# Mutating a nanobody against a Rhodocytophaga SCP domain-containing protein

The target was an SCP domain-containing protein from Rhodocytophaga, and the binder was a 119-residue nanobody (VHH).

Target sequence: MKAVAIFFIAVLFASFNLRNTDNFSDSLYNQYTYETFANLPAANQEIDLNNIDYELLNASIFYASNKQRALHKKKTFTFYPLLRDAAVTQSTQMVKYDFFDHQNPANAKLKTLKDRLESAGSAGKYTAAGENISEYFLMDYQAREPFRIERVNNRQVYLHSKTGKPIKPHTYRSFGEAIVADWMTSPGHRANILDDKFTHLGCGSLLSTKPNQFPKVKATQVFGRLKEAR

Starting nanobody: QVQLVESGGGLVQPGGSLRLSCAASGFDLFFYSMYWVRQAPGKGPEWLSHMQYGGNTTKYTDSVKGRFTISRDNAKNTLYLQMNSLKPDDTAVYYCVARKYYPRSRPYWGQGTQVTVSS

Computed backbone of the complex, before any changes:
Amino acid sequence: MKAVAIFFIAVLFASFNLRNTDNFSDSLYNQYTYETFANLPAANQEIDLNNIDYELLNASIFYASNKQRALHKKKTFTFYPLLRDAAVTQSTQMVKYDFFDHQNPANAKLKTLKDRLESAGSAGKYTAAGENISEYFLMDYQAREPFRIERVNNRQVYLHSKTGKPIKPHTYRSFGEAIVADWMTSPGHRANILDDKFTHLGCGSLLSTKPNQFPKVKATQVFGRLKEAR
Amino acid sequence: QVQLVESGGGLVQPGGSLRLSCAASGFDLFFYSMYWVRQAPGKGPEWLSHMQYGGNTTKYTDSVKGRFTISRDNAKNTLYLQMNSLKPDDTAVYYCVARKYYPRSRPYWGQGTQVTVSS
């Protein structure tokens, strides 16, 4: 009965699509520019810390990267799902095992960018790859401003120290623009974003929350030069 | 080897509550999107709830919003469905489903647990 039931269920549900409730599917990446993405109502909503749309957040980083490419007269990146998969792998590993490094100290099979790209199924599909990582504030907050944390109804509330006013979360658009602008201030990260050899991009992110700490997103860009399609 | 084992089903009166469990082994559910799906007699499968990888984001189909709550216990590698205000229309086999999207895996299904809402 157990083996037969398992096979019966698999056959009956073979065509059942786990409809993902994602607001930004892979096919939509080809339908927007950075300008039209920035005008989407969903992109301009404040991020809900208790219900983050990571597909939309990853897309916001992708389009903000292409904004920078366009501003510097570079060809914009094409989305590639396997690069995104490697990026999400890095961000989720960094959050789960509490590290911030291009090399994963917790899992040897995911140690390097090459390992993560192979794990995503991209072996033999690219001729160059690069990676940027960041820990960035989910709140619309500049790093040198004093802030305090208070607990209200078992929730952490983040306040400007001098005014006592709440610090607001970013919108998806403003987060993507801010984190990419921050990468552009770093020569190594900037070089990857503007590198002519890269043709494709995928982005990943995950919220890192810790007691008594300001909420940060661990975000990853993975760049690639894919082998030419025929 | 990936395995999902549901438990906590049974017979309950209308208005009652049940808590379903889904014990996962062979993988860390932190990195997977987790789902509850049900199949009522004579109907096709119906997606009910989704917890995105990392655990911060949950979504529900309209018919269960406000009555059902998806949650997890990372230490036990276990997913839960708290079902309140149960109705006869909730009678079904309930399945736990796991899928990794990044990189994408095939979906893995549990064996199902029967929930019967009847007086």

Residues are numbered sequentially along each chain, without an antibody numbering scheme. Every structure, and every gain, loss or tie described here, was computed rather than measured.

The starting nanobody used all three CDR loops. In CDR1, D28 formed a salt bridge with target K96, F30 and F31 packed around that lysine, and Y35 rested on target L18. In CDR2, Y53 lay against target V88, T92 and L206, while T57 hydrogen-bonded to the backbone of target I52. In CDR3, Y102 reached target E55, R84, D85 and V88. Framework residues, including P45 and W109, covered target F13 and F16.

Each design was made from, and compared with, the best one so far, called the incumbent.

## F30W and P103F

With F30W in CDR1 and P103F in CDR3, the nanobody was predicted to bind more weakly. W30 kept the phenylalanine's contacts with target K96 and L206 and added T92. F103 gave up the proline's packing on target A120 and only grazed L18 and D22. Neither mutation could be blamed separately, and both were dropped.

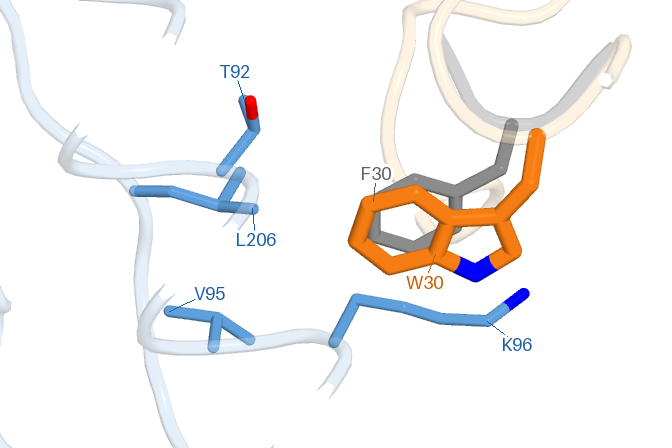
F30W beside target T92, V95, K96 and L206, with the old side chain gray, the new one orange and target residues blue. Each close-up shows one of several predicted models, with close polar atoms joined by dashes; the text counts only contacts that most of the models share.

## Y102L

Y102L, in CDR3, made a poorer predicted binder. The tyrosine had hydrogen-bonded to target E55 and packed on E55, R84, D85 and V88, whereas leucine retained only D85. A shorter side chain without a hydroxyl probably could not span this largely charged surface. Y102 stayed.

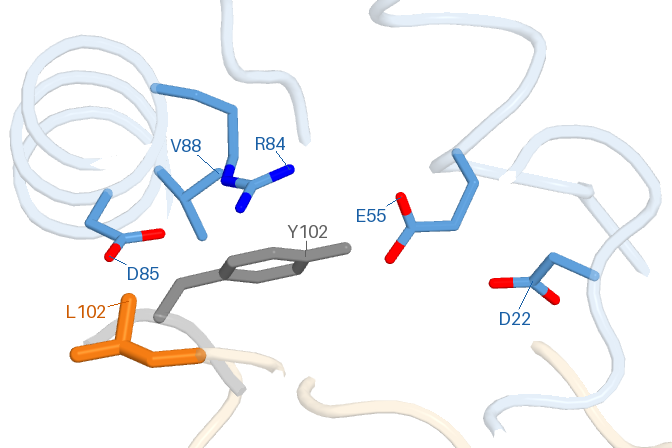
Y102L with target E55, R84, D85 and V88.

## Y35K and Y102R

The combination of Y35K in CDR1 and Y102R ranked lower and was discarded. K35 exchanged packing on target L18 for a hydrogen bond to T21. R102 still touched target D85, but bonded to the backbone of S119 and A120 instead of reaching E55. The new polar contacts apparently did not repay the lost aromatic packing.

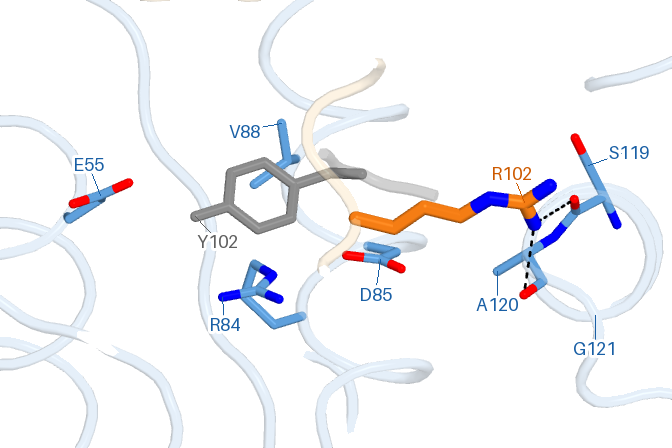
Y102R among target E55, R84, D85, V88, S119 and A120.

## Y35W

Y35W left predicted binding about the same. Tryptophan preserved the packing on target L18 and added a hydrogen bond to the R19 backbone, while binder Y95 and P103 lost contacts. The site seemed to tolerate a larger ring without rewarding it, and the incumbent stood.

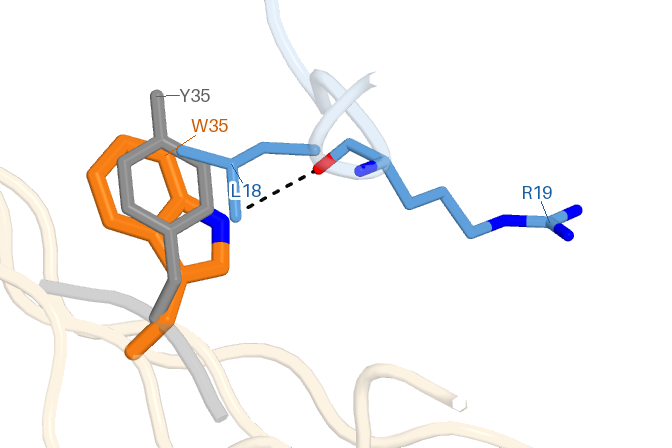
Y35W beside target L18 and R19.

## F30A, Y101N and P107T

Together, F30A and the CDR3 mutations Y101N and P107T were predicted to impair binding. A30 lost target K96 and L206, and T107 lost the proline's faint contact with L18. N101 hydrogen-bonded to target T89 and the D85 backbone, where tyrosine had made only glancing contact. However, the pose shifted, pulling binder F31 off target T92 and Q93. None of the mutations was kept.

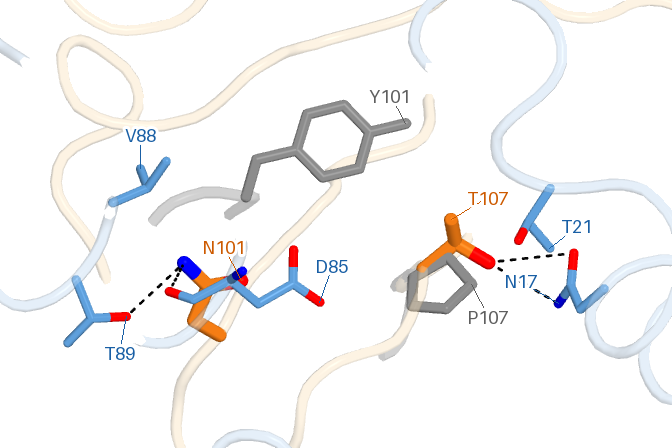
Y101N and P107T near target D85, V88 and T89, with the old binder superimposed on the new pose.

## F30I, Y53L and Y101Q

The design carrying F30I, Y53L in CDR2 and Y101Q ranked far lower and was rejected. It removed three aromatic rings, including those packed against target L206. No reliable pose emerged, so the new side chains' contacts could not be interpreted.

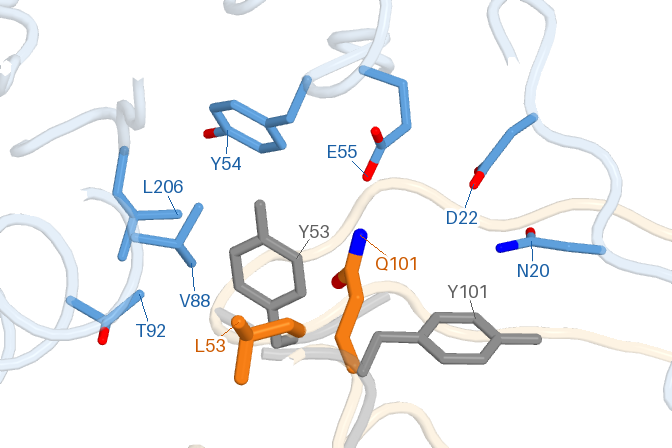
Y53L and Y101Q near target Y54, V88, T92 and L206, with the variant superimposed on the earlier design's pose.

## N56G and T57S

With N56G and T57S in CDR2, the nanobody was predicted to bind more tightly and became the incumbent. Position 56 touched the target only lightly before and after. Threonine 57 had packed on target I52 and bonded to its backbone; serine packed on N51 and D53 and paired backbone to backbone with I52. Binder Q52 also gained a hydrogen bond to target D53, although Y102 lost its bond to E55. The smaller residues may have let the two loops fit more closely.

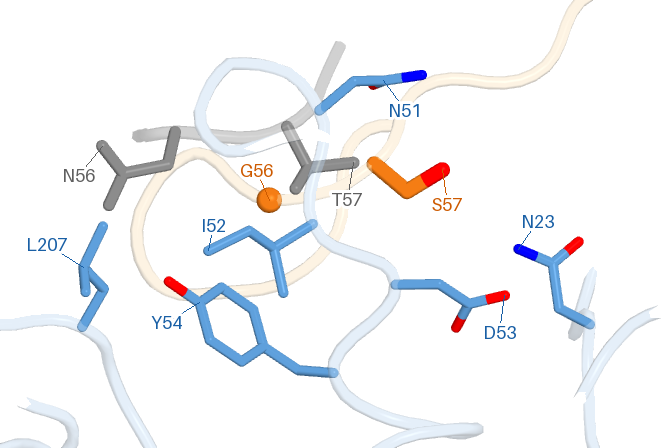
N56G and T57S beside target N51, I52, D53 and Y54.

## K59R and R106A

K59R in CDR2 and R106A in CDR3 produced no clear change in predicted binding. Lysine had packed on target T21 and hydrogen-bonded to N23; arginine kept the N23 bond and added bonds to the T21 and D22 backbone. Position 106 had no lasting contact in either form. The extra hydrogen bonds brought no net benefit, and neither mutation was retained.

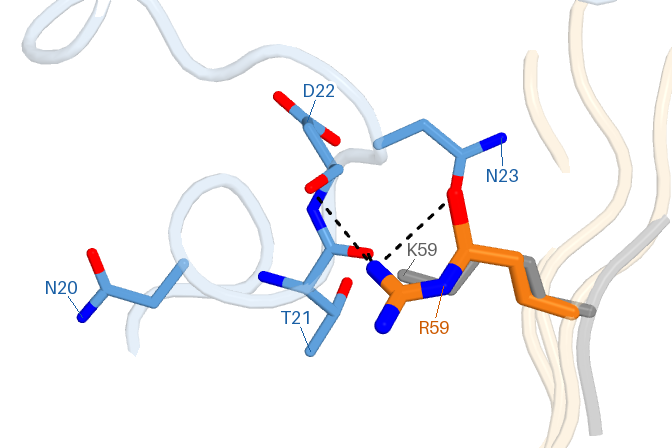
K59R beside target T21, D22 and N23.

## P103S

P103S alone gave a better predicted binder and was carried forward. Proline had only brushed target S119, whereas serine packed on P81 and hydrogen-bonded to D85 through both side chain and backbone. Unlike proline, serine offers a hydroxyl and a backbone NH, which plausibly suited the aspartate.

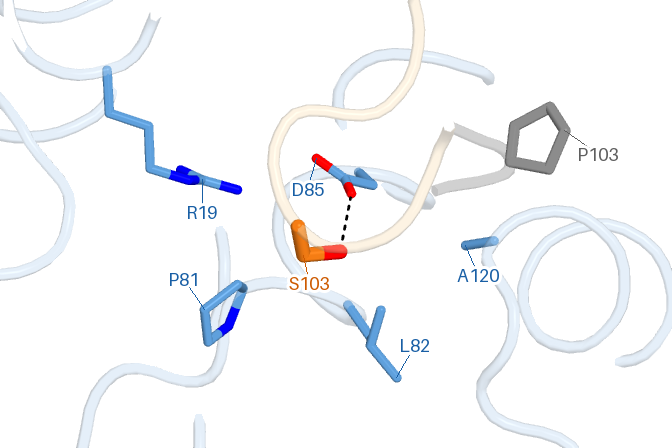
P103S near target R19, P81 and D85, with the old binder superimposed on the new pose.

## Y53M

Y53M was predicted to weaken binding greatly. In the incumbent, Y53 packed on target Y54, V88, T92 and L206 and hydrogen-bonded to N58 and the S205 backbone. Methionine kept only V88 and T92. The site appeared to need tyrosine's broad ring and polar tip, so Y53 remained.

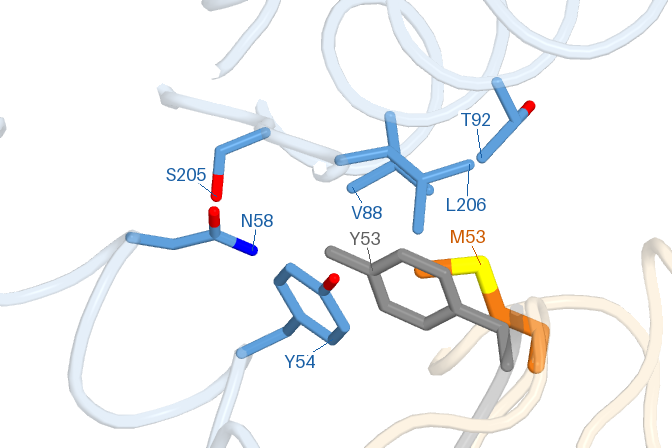
Y53M among target Y54, N58, V88, T92, S205 and L206.

## F30M

The F30M design ranked lower and was set aside. Methionine made no stable contact where phenylalanine had packed on target K96 and L206, and binder D28 lost its salt bridge to K96. The rigid ring may have helped hold that lysine in place.

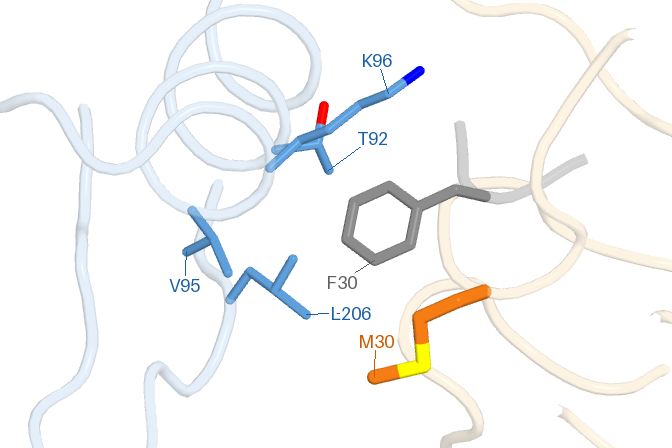
F30M beside target T92, V95, K96 and L206.

## R104N

R104N, in CDR3, ranked about level with the incumbent and was not adopted. Arginine had packed on target L82 and G121, while asparagine only skimmed L82 and K125. The arginine's contacts evidently contributed little.

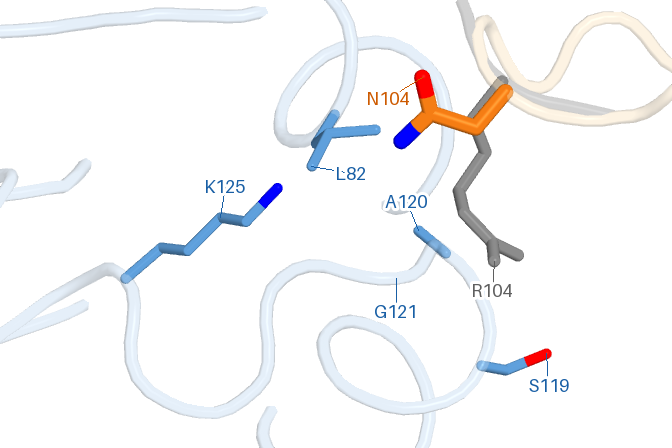
R104N near target L82, G121 and K125.

## S33N, Y101P and R104N

Combining S33N in CDR1 with Y101P and R104N was predicted to improve binding, and this design became the incumbent. Neither residue at 33 held a target contact, and N104 had none either. P101 lost the tyrosine's packing on target D85 and A120 and its hydrogen bond to S119. Elsewhere, binder T58 gained a hydrogen bond to target N51, and V97 and R99 packed on target L18 and R19, respectively.

The mutated residues' own contacts did not explain the gain. R104N had been neutral alone, which pointed toward the other mutations or the combination; proline may have favored a useful CDR3 shape.

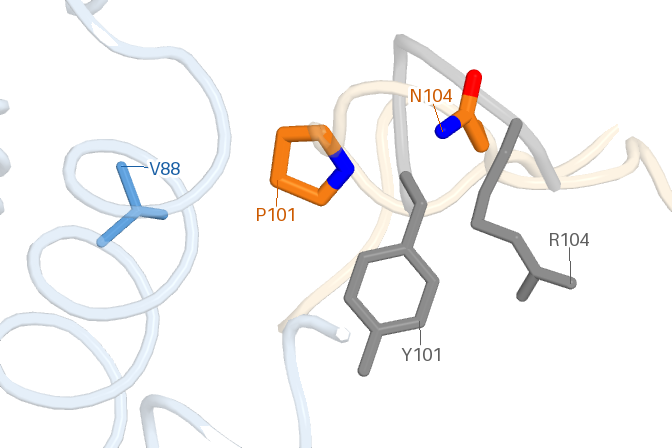
Y101P and R104N with target V88, the old binder superimposed on the new pose.

## Y35R, Y53F and S103D

Y35R, Y53F and S103D together made a much poorer predicted binder, and all were dropped. R35 traded packing on target L18 for a hydrogen bond to T21. F53, lacking the hydroxyl, lost the bonds to target N58 and S205, along with packing on L206. D103 lost the serine's bonds to target R19 and D85, perhaps because D85 repelled it. Any of these losses could have contributed.

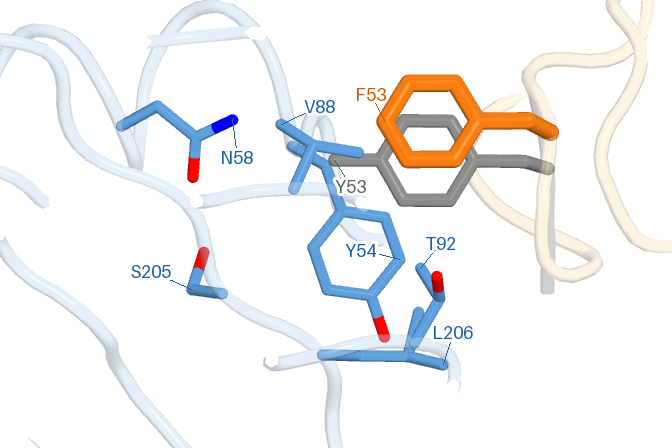
Y53F among target Y54, N58, V88, T92, S205 and L206.

## F31N and S57R

The pairing of F31N in CDR1 with S57R was predicted to bind far more weakly and was not kept. F31 had packed on target T92, Q93, K96 and Y97, but asparagine scarcely reached T92 and K96. R57 preserved the backbone pairing with target I52 and gained a salt bridge to D53, while losing the hydrogen bond to N23. Losing the ring was a likely cause, though arginine was never tested alone.

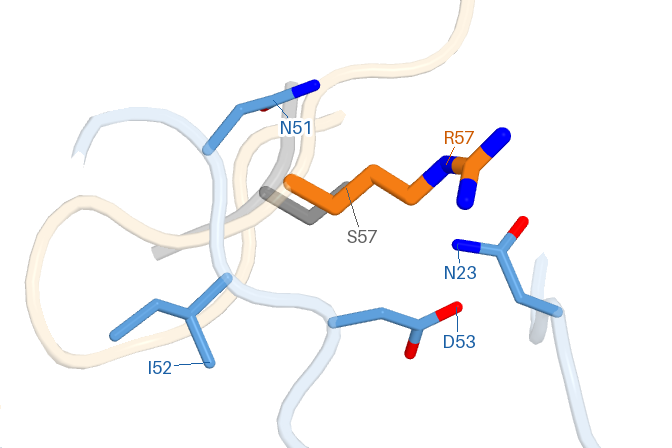
S57R beside target N23, N51, I52 and D53.

## N33S, G56N and T58A

The design with N33S, G56N and the CDR2 mutation T58A ranked far lower, leaving the incumbent in place. S33 made no lasting contact. N56 packed on and hydrogen-bonded to target Y54, which glycine had only grazed, while A58 kept the backbone bond to target N51 but lost the side-chain bond. Binder Q52 also lost target D53, and Y53 lost its bond to S205, suggesting a wider disturbance of CDR2.

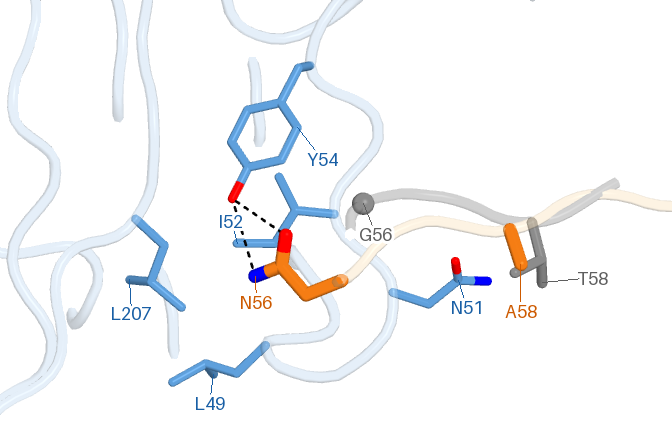
G56N and T58A near target N51, I52 and Y54.

## G56N and S57T

G56N and S57T, which restored the starting residues, were predicted to impair binding severely and were rejected. N56 made only slight contact, with target N50 and L207. T57 bonded to the target I52 backbone through its side chain, in place of serine's backbone pairing, and lost N23 and D53. Binder Q52 again lost target D53. This supported the value of the glycine and serine pair without separating their contributions.

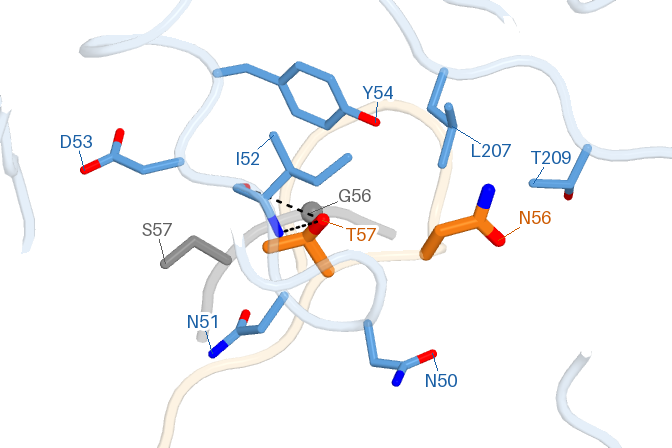
G56N and S57T near target N50, N51, I52, D53 and L207.

## The best design and what the target favors

The best design carried S33N, N56G, T57S, Y101P, P103S and R104N. It ranked far higher than the start, and its interface was predicted with confidence.

Final nanobody: QVQLVESGGGLVQPGGSLRLSCAASGFDLFFYNMYWVRQAPGKGPEWLSHMQYGGGSTKYTDSVKGRFTISRDNAKNTLYLQMNSLKPDDTAVYYCVARKPYSNSRPYWGQGTQVTVSS

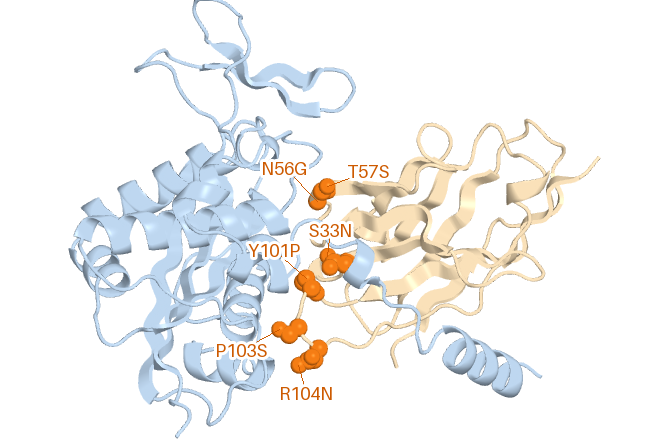
The final complex, with the target pale blue, the binder pale orange and side chains that differ from the start as orange spheres.

The predictions favored aromatic side chains against the target surface running from V88 to Y97 and across to L206. Binder Y53 supplied both packing and hydrogen bonds there, and F30 lay against target K96 beside the D28 salt bridge. Methionine replaced neither ring successfully. F31 probably mattered too, although it was never changed alone.

Along target N51 to D53, the predictions favored small residues, G56 and S57, with neighboring binder Q52 and T58 supplying hydrogen bonds. Near target D85 they favored serine at 103 and, where tested, tyrosine at 102, with proline at 101 as part of a successful combination. Target L18 accepted tyrosine or tryptophan at binder position 35, while position 104 did not need arginine. The framework contacts with target F13 and F16 persisted, but those positions were not mutated.

The changes to avoid, according to these predictions, were removing the contacting rings and restoring larger residues at 56 and 57. A positive charge at 35 or an aspartate at 103 also warranted caution, though each appeared only in combinations. An added hydrogen bond or salt bridge was no assurance of better predicted binding, particularly when aromatic packing was lost in the same design.